Designing a minibinder for a bacterial Ig-like domain

The target is a bacterial Ig-like domain-containing protein from Eubacteriales.

Target sequence: MNQIFAWILALFLPLSGTQIQESITPISASLPDWGITVYAEDIRPTGLTLSIHQSGGHPTGQPQFGSDYLLEQLENGAWQPVLPTVQGEIAWDSLAYLVTMSGECQQKILWEPLYGSLSSGTYRIRKSFQDFRDTGDFDTLTLSLVFEIE

Starting binder sequence: MNEAKLIAENKNGVEAFEVSFRGYEVTFIYQPKSDSFMQFVYDADGEQLPSETVDGDEVKALVREYREENA

Computed backbone of the complex, before any changes:
Amino acid sequence: MNQIFAWILALFLPLSGTQIQESITPISASLPDWGITVYAEDIRPTGLTLSIHQSGGHPTGQPQFGSDYLLEQLENGAWQPVLPTVQGEIAWDSLAYLVTMSGECQQKILWEPLYGSLSSGTYRIRKSFQDFRDTGDFDTLTLSLVFEIE
Amino acid sequence: MNEAKLIAENKNGVEAFEVSFRGYEVTFIYQPKSDSFMQFVYDADGEQLPSETVDGDEVKALVREYREENA
Repeated sequence: MNQIFAWILALFLPLSGTQIQESITPISASLPDWGITVYAEDIRPTGLTLSIHQSGGHPTGQPQFGSDYLLEQLENGAWQPVLPTVQGEIAWDSLAYLVTMSGECQQKILWEPLYGSLSSGTYRIRKSFQDFRDTGDFDTLTLSLVFEIE
Repeated sequence: MNEAKLIAENKNGVEAFEVSFRGYEVTFIYQPKSDSFMQFVYDADGEQLPSETVDGDEVKALVREYREENA
């Protein structure tokens, strides 16, 4: 009934009994110091798309991100890492992707080969960004984006 | 103080640990059967650091010690 409003507003109370037609509220998180806003799109049990927008802020280099992310599920009031369903060594590639300055770019994440199809629940994806100036000279900020699997 | 805590496991034997190690917080995803791991390293403020900031083999040794003591 009113579950979307609870997490977007950081409120844990259900909305009043007034039926509110849900406006489209983007599922998003931001790093305002660097002018980065990330939207979660095409959310499926097997993956999602991060739409990464940049505008304003005060980066001192070129913000970038890797392929890596941490996926967690909310269970009993605590975030628990989602565990791989495959055996063997797992490593992220070393590719760096540039944030499109004053624009947008995307990262399509297909987690199914690693984690399988997610069960219904509340999840978050934790993603780090680096404001890169030179090798060994960067700052890191991490965002968390909460989403639901139905 | 360095310490490890098992926080999750699945039917395939993959285990997740939260590890406090030399002032860092590490989420350590361990596969005991292959003795392999994936780790995410955070500073005290919760900001992620490169995974190689902490030697994963040292964290693994702590995790293996914890598992042995709690077997």

All structures and binding outcomes described here are computed predictions, not measurements.

Step 1. What does the mutation F40E, in the binder's fourth strand, do to the starting design? Prediction: The calculation disfavors it. F40 rests against target Y69, L70 and W92, whereas the glutamate variant has no reliable pose. A charged side chain is probably a poor substitute for a ring on this hydrophobic patch.

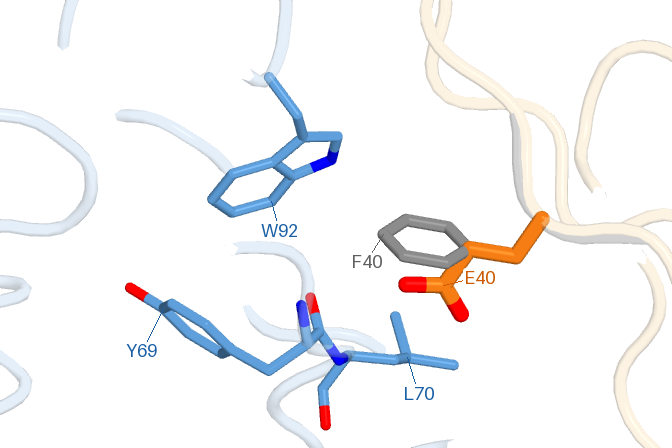
F40E, laid onto the earlier pose, by target Y69, L70 and W92, with the old side chain gray, the new one orange and target residues blue. The close-ups each come from a single predicted structure, whose polar contacts are dashed; the text counts only contacts that most of the models share.

Step 2. How does S34P, in a binder loop, compare with the start? Prediction: The calculation is indifferent, and the start remains the running best. S34 only grazes target G88, so there may be little to lose, though the proline variant's placement is uncertain.

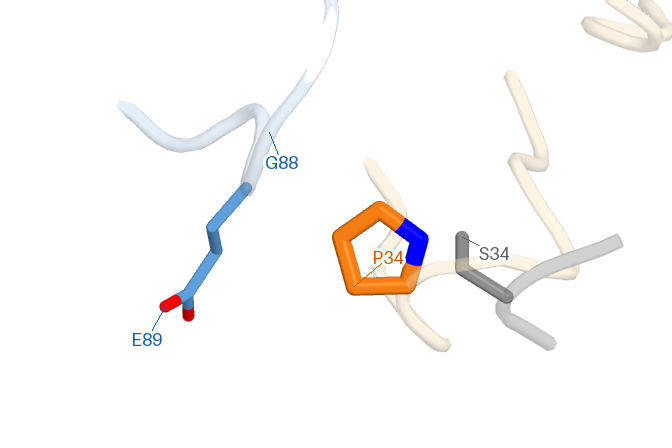
S34P near target G88 and E89.

Step 3. What if the binder takes E9R, M38W and F40Y together? Prediction: The combination is disfavored. In the start, E9 on the first strand brushes target L83, M38 on the fourth lies against target W92, and F40 covers the hydrophobic patch. The larger side chains might crowd the interface, but the variant has no dependable pose and no single mutation can be blamed.

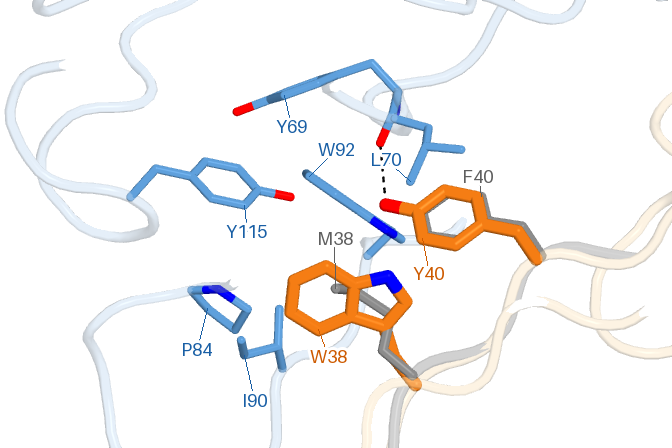
M38W and F40Y among target Y69, L70, P84, I90, W92 and Y115.

Step 4. How does the binder fare with F40L? Prediction: Leucine is disfavored by the calculation, and the start stays. Its contacts cannot be read with confidence. Since leucine is hydrophobic too, target Y69, L70 and W92 seem to need something more, perhaps the reach and flat face of a ring.

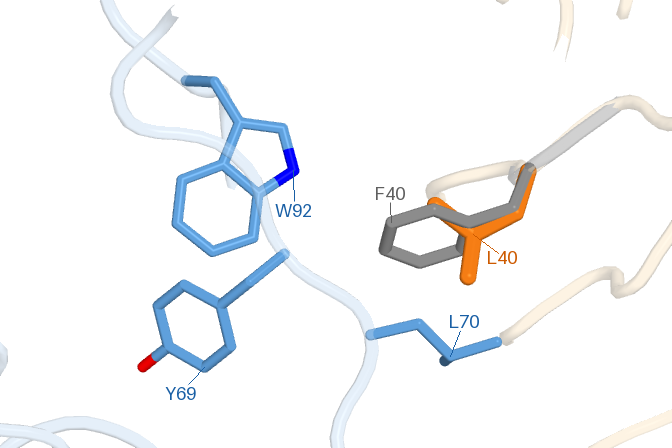
F40L, laid onto the earlier pose, by target Y69, L70 and W92.

Step 5. What follows from S36P in the binder's fourth strand? Prediction: It is neither favored nor disfavored, and is not kept. S36 sits against target E89. Proline generally suits strands poorly, but with the variant's pose in doubt, the tie says little about how it fits here.

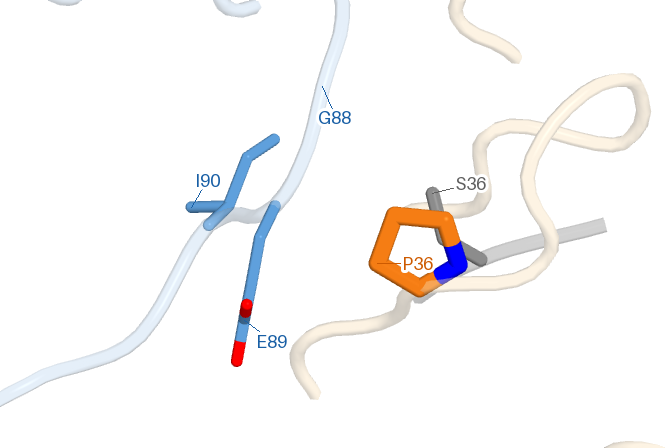
S36P near target G88, E89 and I90.

Step 6. What is the effect of E47N, in the loop after the binder's fourth strand? Prediction: The calculation strongly favors it, and it becomes the running best. Both side chains lie against target L141, and both residues hydrogen-bond to the backbone of target T142. Elsewhere, binder I7 gains a backbone hydrogen bond to target Q80, while binder Q48 stops packing against target T142. These shifts hardly explain so large a gain. A shorter, neutral amide may sit more comfortably than a carboxylate beside the leucine.

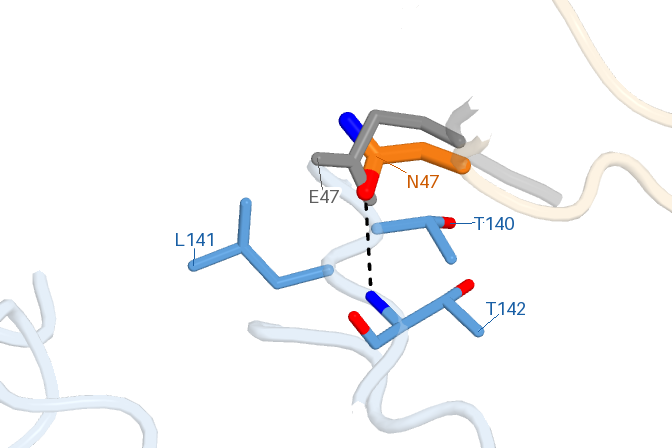
E47N beside target T140, L141 and T142.

Step 7. What happens with I7V in the binder's first strand? Prediction: Valine is favored and carried forward with N47. It keeps the backbone hydrogen bond to target Q80 but gives up isoleucine's contact with target P81. Binder A8 now meets target L83, and binder S36 leaves target E89. The smaller side chain may let the strand settle closer.

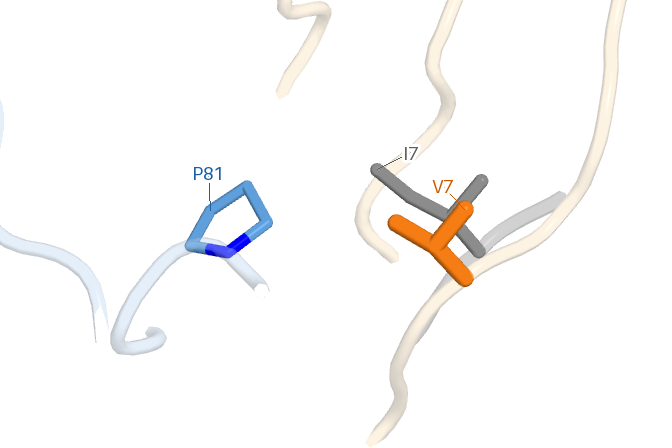
I7V next to target P81.

Step 8. How do the binder mutations M38W, N47E and Q48W perform together? Prediction: They are strongly disfavored, and the running best stands. In that design, M38 touches target I90 and W92, N47 holds target L141 and T142, and Q48 hydrogen-bonds to target D68, S128 and T142. The variant cannot be placed reliably. Tryptophan may be too bulky for the polar site at 48, but this step cannot separate the mutations.

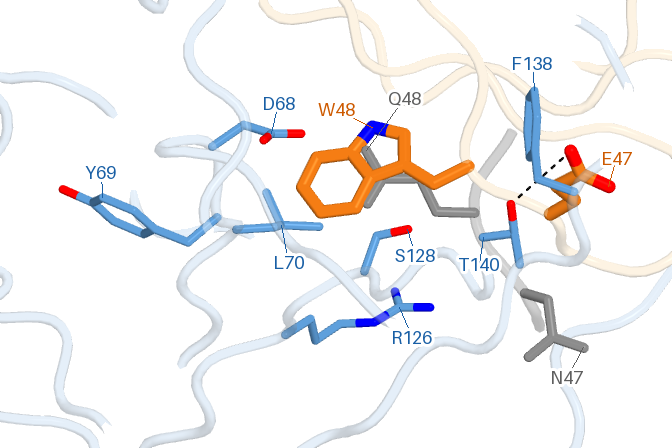
Q48W and N47E with target D68, Y69, L70, R126, S128, F138 and T140.

Step 9. What does N47E do to the binder on its own? Prediction: The calculation strongly disfavors it, so N47 stays. Glutamate keeps the contacts with target L141 and T142. Binder V7 loses its backbone hydrogen bond to target Q80, and binder S36 returns to target E89. This mirrors step 6, again suggesting that charge or length matters at 47, and it could alone account for the drop in step 8.

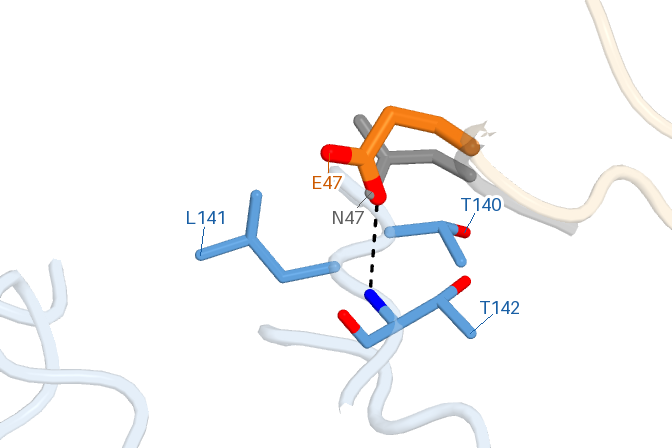
N47E beside target T140, L141 and T142.

Step 10. What about Q48E, in the same binder loop? Prediction: It is strongly disfavored by the calculation. Glutamine hydrogen-bonds to target D68 and S128, and through its backbone to target T142. Glutamate has nearly the same shape, but it lacks the amide's hydrogen donor and would bring negative charge near D68. That is a plausible cause, although no trustworthy pose confirms it.

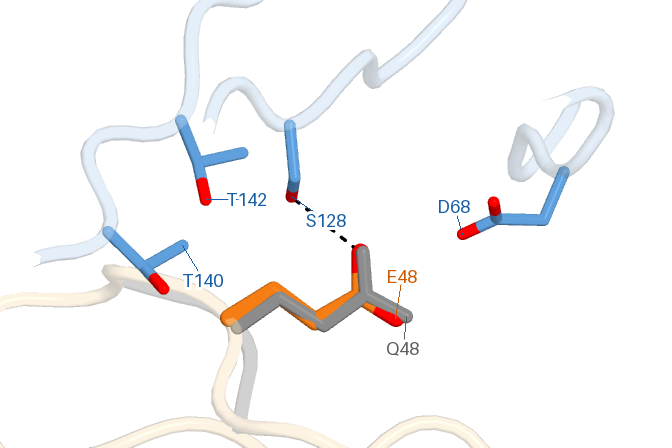
Q48E near target D68, S128, T140 and T142.

Step 11. How does F40L fare in the binder that now carries V7 and N47? Prediction: Here it is strongly disfavored, and F40 is retained. The ring's contacts with target Y69, L70 and W92 again give way to an uncertain pose. The same direction in different backgrounds supports the inference that leucine covers this patch inadequately.

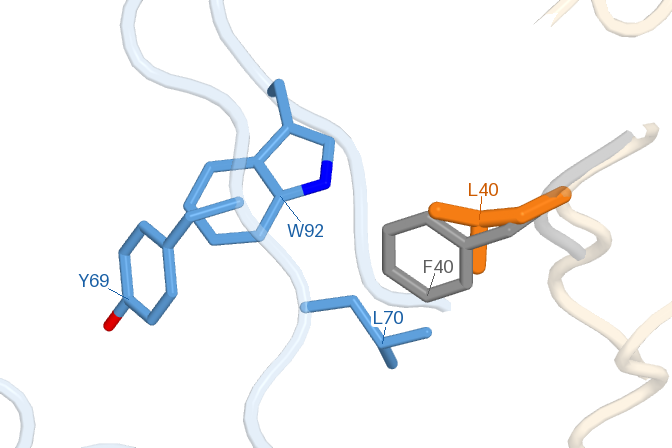
F40L by target Y69, L70 and W92.

Step 12. What comes of the binder mutation Q48N? Prediction: The calculation strongly disfavors asparagine, and Q48 stays. N48 makes backbone hydrogen bonds to target S128 and T142 and packs against T142, but the bond to target D68 is gone. Farther away, binder V7, A8 and T27 lose contacts with target Q80, L83 and L70 respectively, while binder S36 regains target E89. Taken with step 10, this suggests the site needs both glutamine's length and its neutral amide.

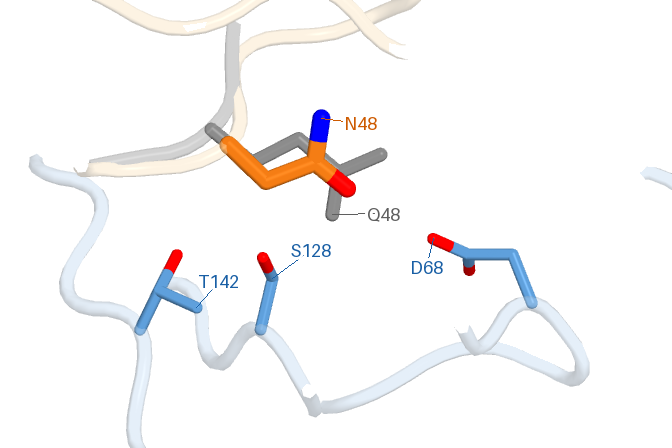
Q48N near target D68, S128 and T142.

Step 13. What results from combining E18Y, F40W and G46D in the binder? Prediction: The set is favored and becomes the running best. On the second strand, E18 sat close to the like charge of target E72. Y18 instead hydrogen-bonds to E72 and to the backbone of target W79, and lies against W79 and P81. W40 keeps target L70 and W92 and trades packing on target Y69 for a hydrogen bond to its backbone, which an indole NH can supply. In the loop, D46 keeps glycine's backbone hydrogen bond to target R126 and adds a salt bridge. Each change makes chemical sense, but none can take the credit alone.

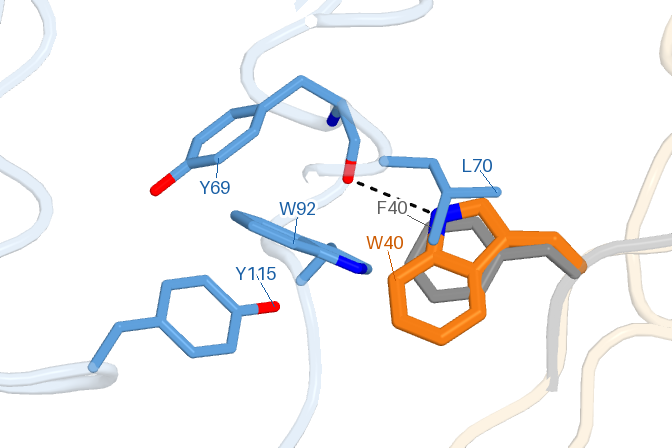
F40W among target Y69, L70, W92 and Y115.

Step 14. What does A16G do in the binder's second strand? Prediction: The calculation favors glycine, which is carried forward. A16 pressed on target P81, whereas G16 only skims target P81 and L83. Binder V7 now reaches P81, and binder Y18 gains packing and a hydrogen bond at target Q80. Removing the methyl group probably makes room for these neighbors to close in.

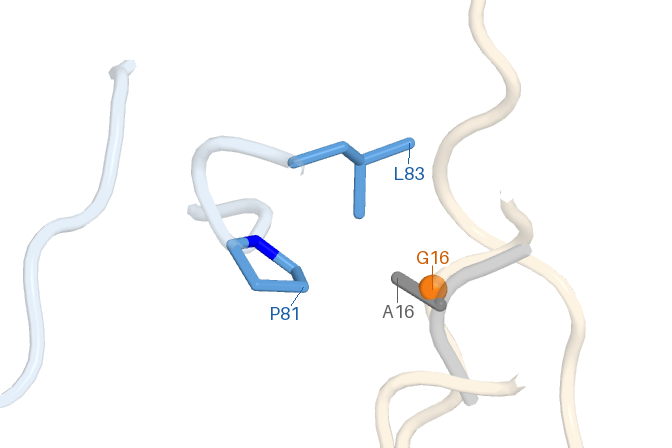
A16G by target P81 and L83.

Step 15. How does the binder respond to Y18H? Prediction: The calculation shows no clear preference, so Y18 remains. Histidine keeps only the hydrogen bond to the backbone of target W79, giving up the bonds to target E72 and Q80 and the packing along W79 to P81. Binder A8 also loses target Q80. The contacts do not explain the tie, though both residues avoid placing an acid beside E72.

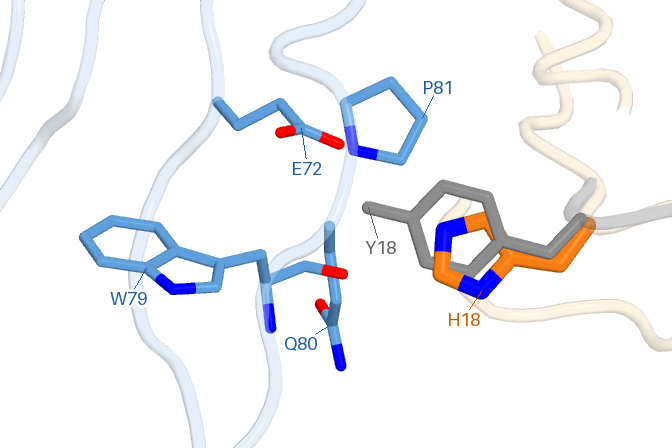
Y18H near target E72, W79, Q80 and P81.

Step 16. What is the outcome of S36V in the binder's fourth strand? Prediction: It is about level with the running best and is not adopted. S36 rests on target E89, while valine makes only glancing contact with target G88 and E89. This position seems to contribute little.

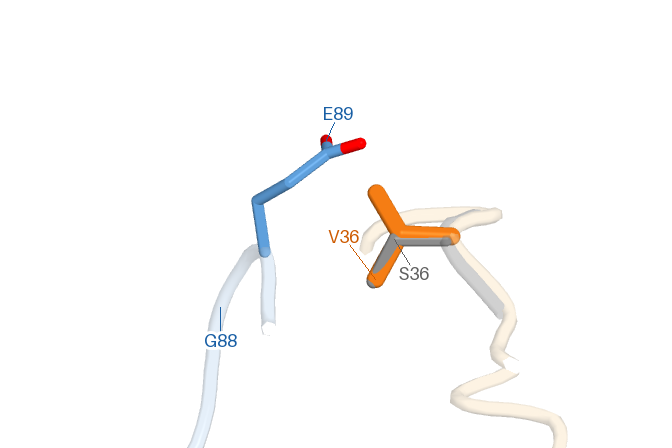
S36V near target G88 and E89.

The overall best is the design from step 14, carrying I7V, A16G, E18Y, F40W, G46D and E47N. The calculation strongly favors it over the start and models its interface with confidence.

Final binder sequence: MNEAKLVAENKNGVEGFYVSFRGYEVTFIYQPKSDSFMQWVYDADDNQLPSETVDGDEVKALVREYREENA

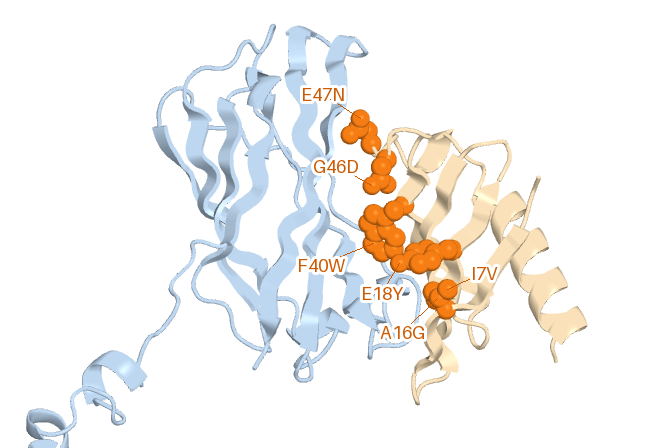
The final complex, with the target pale blue, the binder pale orange and side chains that differ from the start as orange spheres.

The predictions favor a large aromatic at binder position 40, flanked by M38 and Y42, over target L70 and W92. Phenylalanine or tryptophan serves there, while leucine and glutamate are disfavored. Near target S128, L141 and T142, they favor neutral amides of particular lengths: asparagine at binder 47 and glutamine at 48. Glutamate at either position, or asparagine at 48, is best avoided. An acid does appear to fit at binder 46, where it can pair with target R126.

Around target P81, the predictions favor small side chains, valine at binder 7 and glycine at 16, with tyrosine or histidine at 18 near target E72 and W79. Binder N10, N12, V14, T27, I29 and Q31 complete the modelled interface along target P81 to G88, although they were never varied. Binder positions 34 and 36 show no clear preference among the residues tried.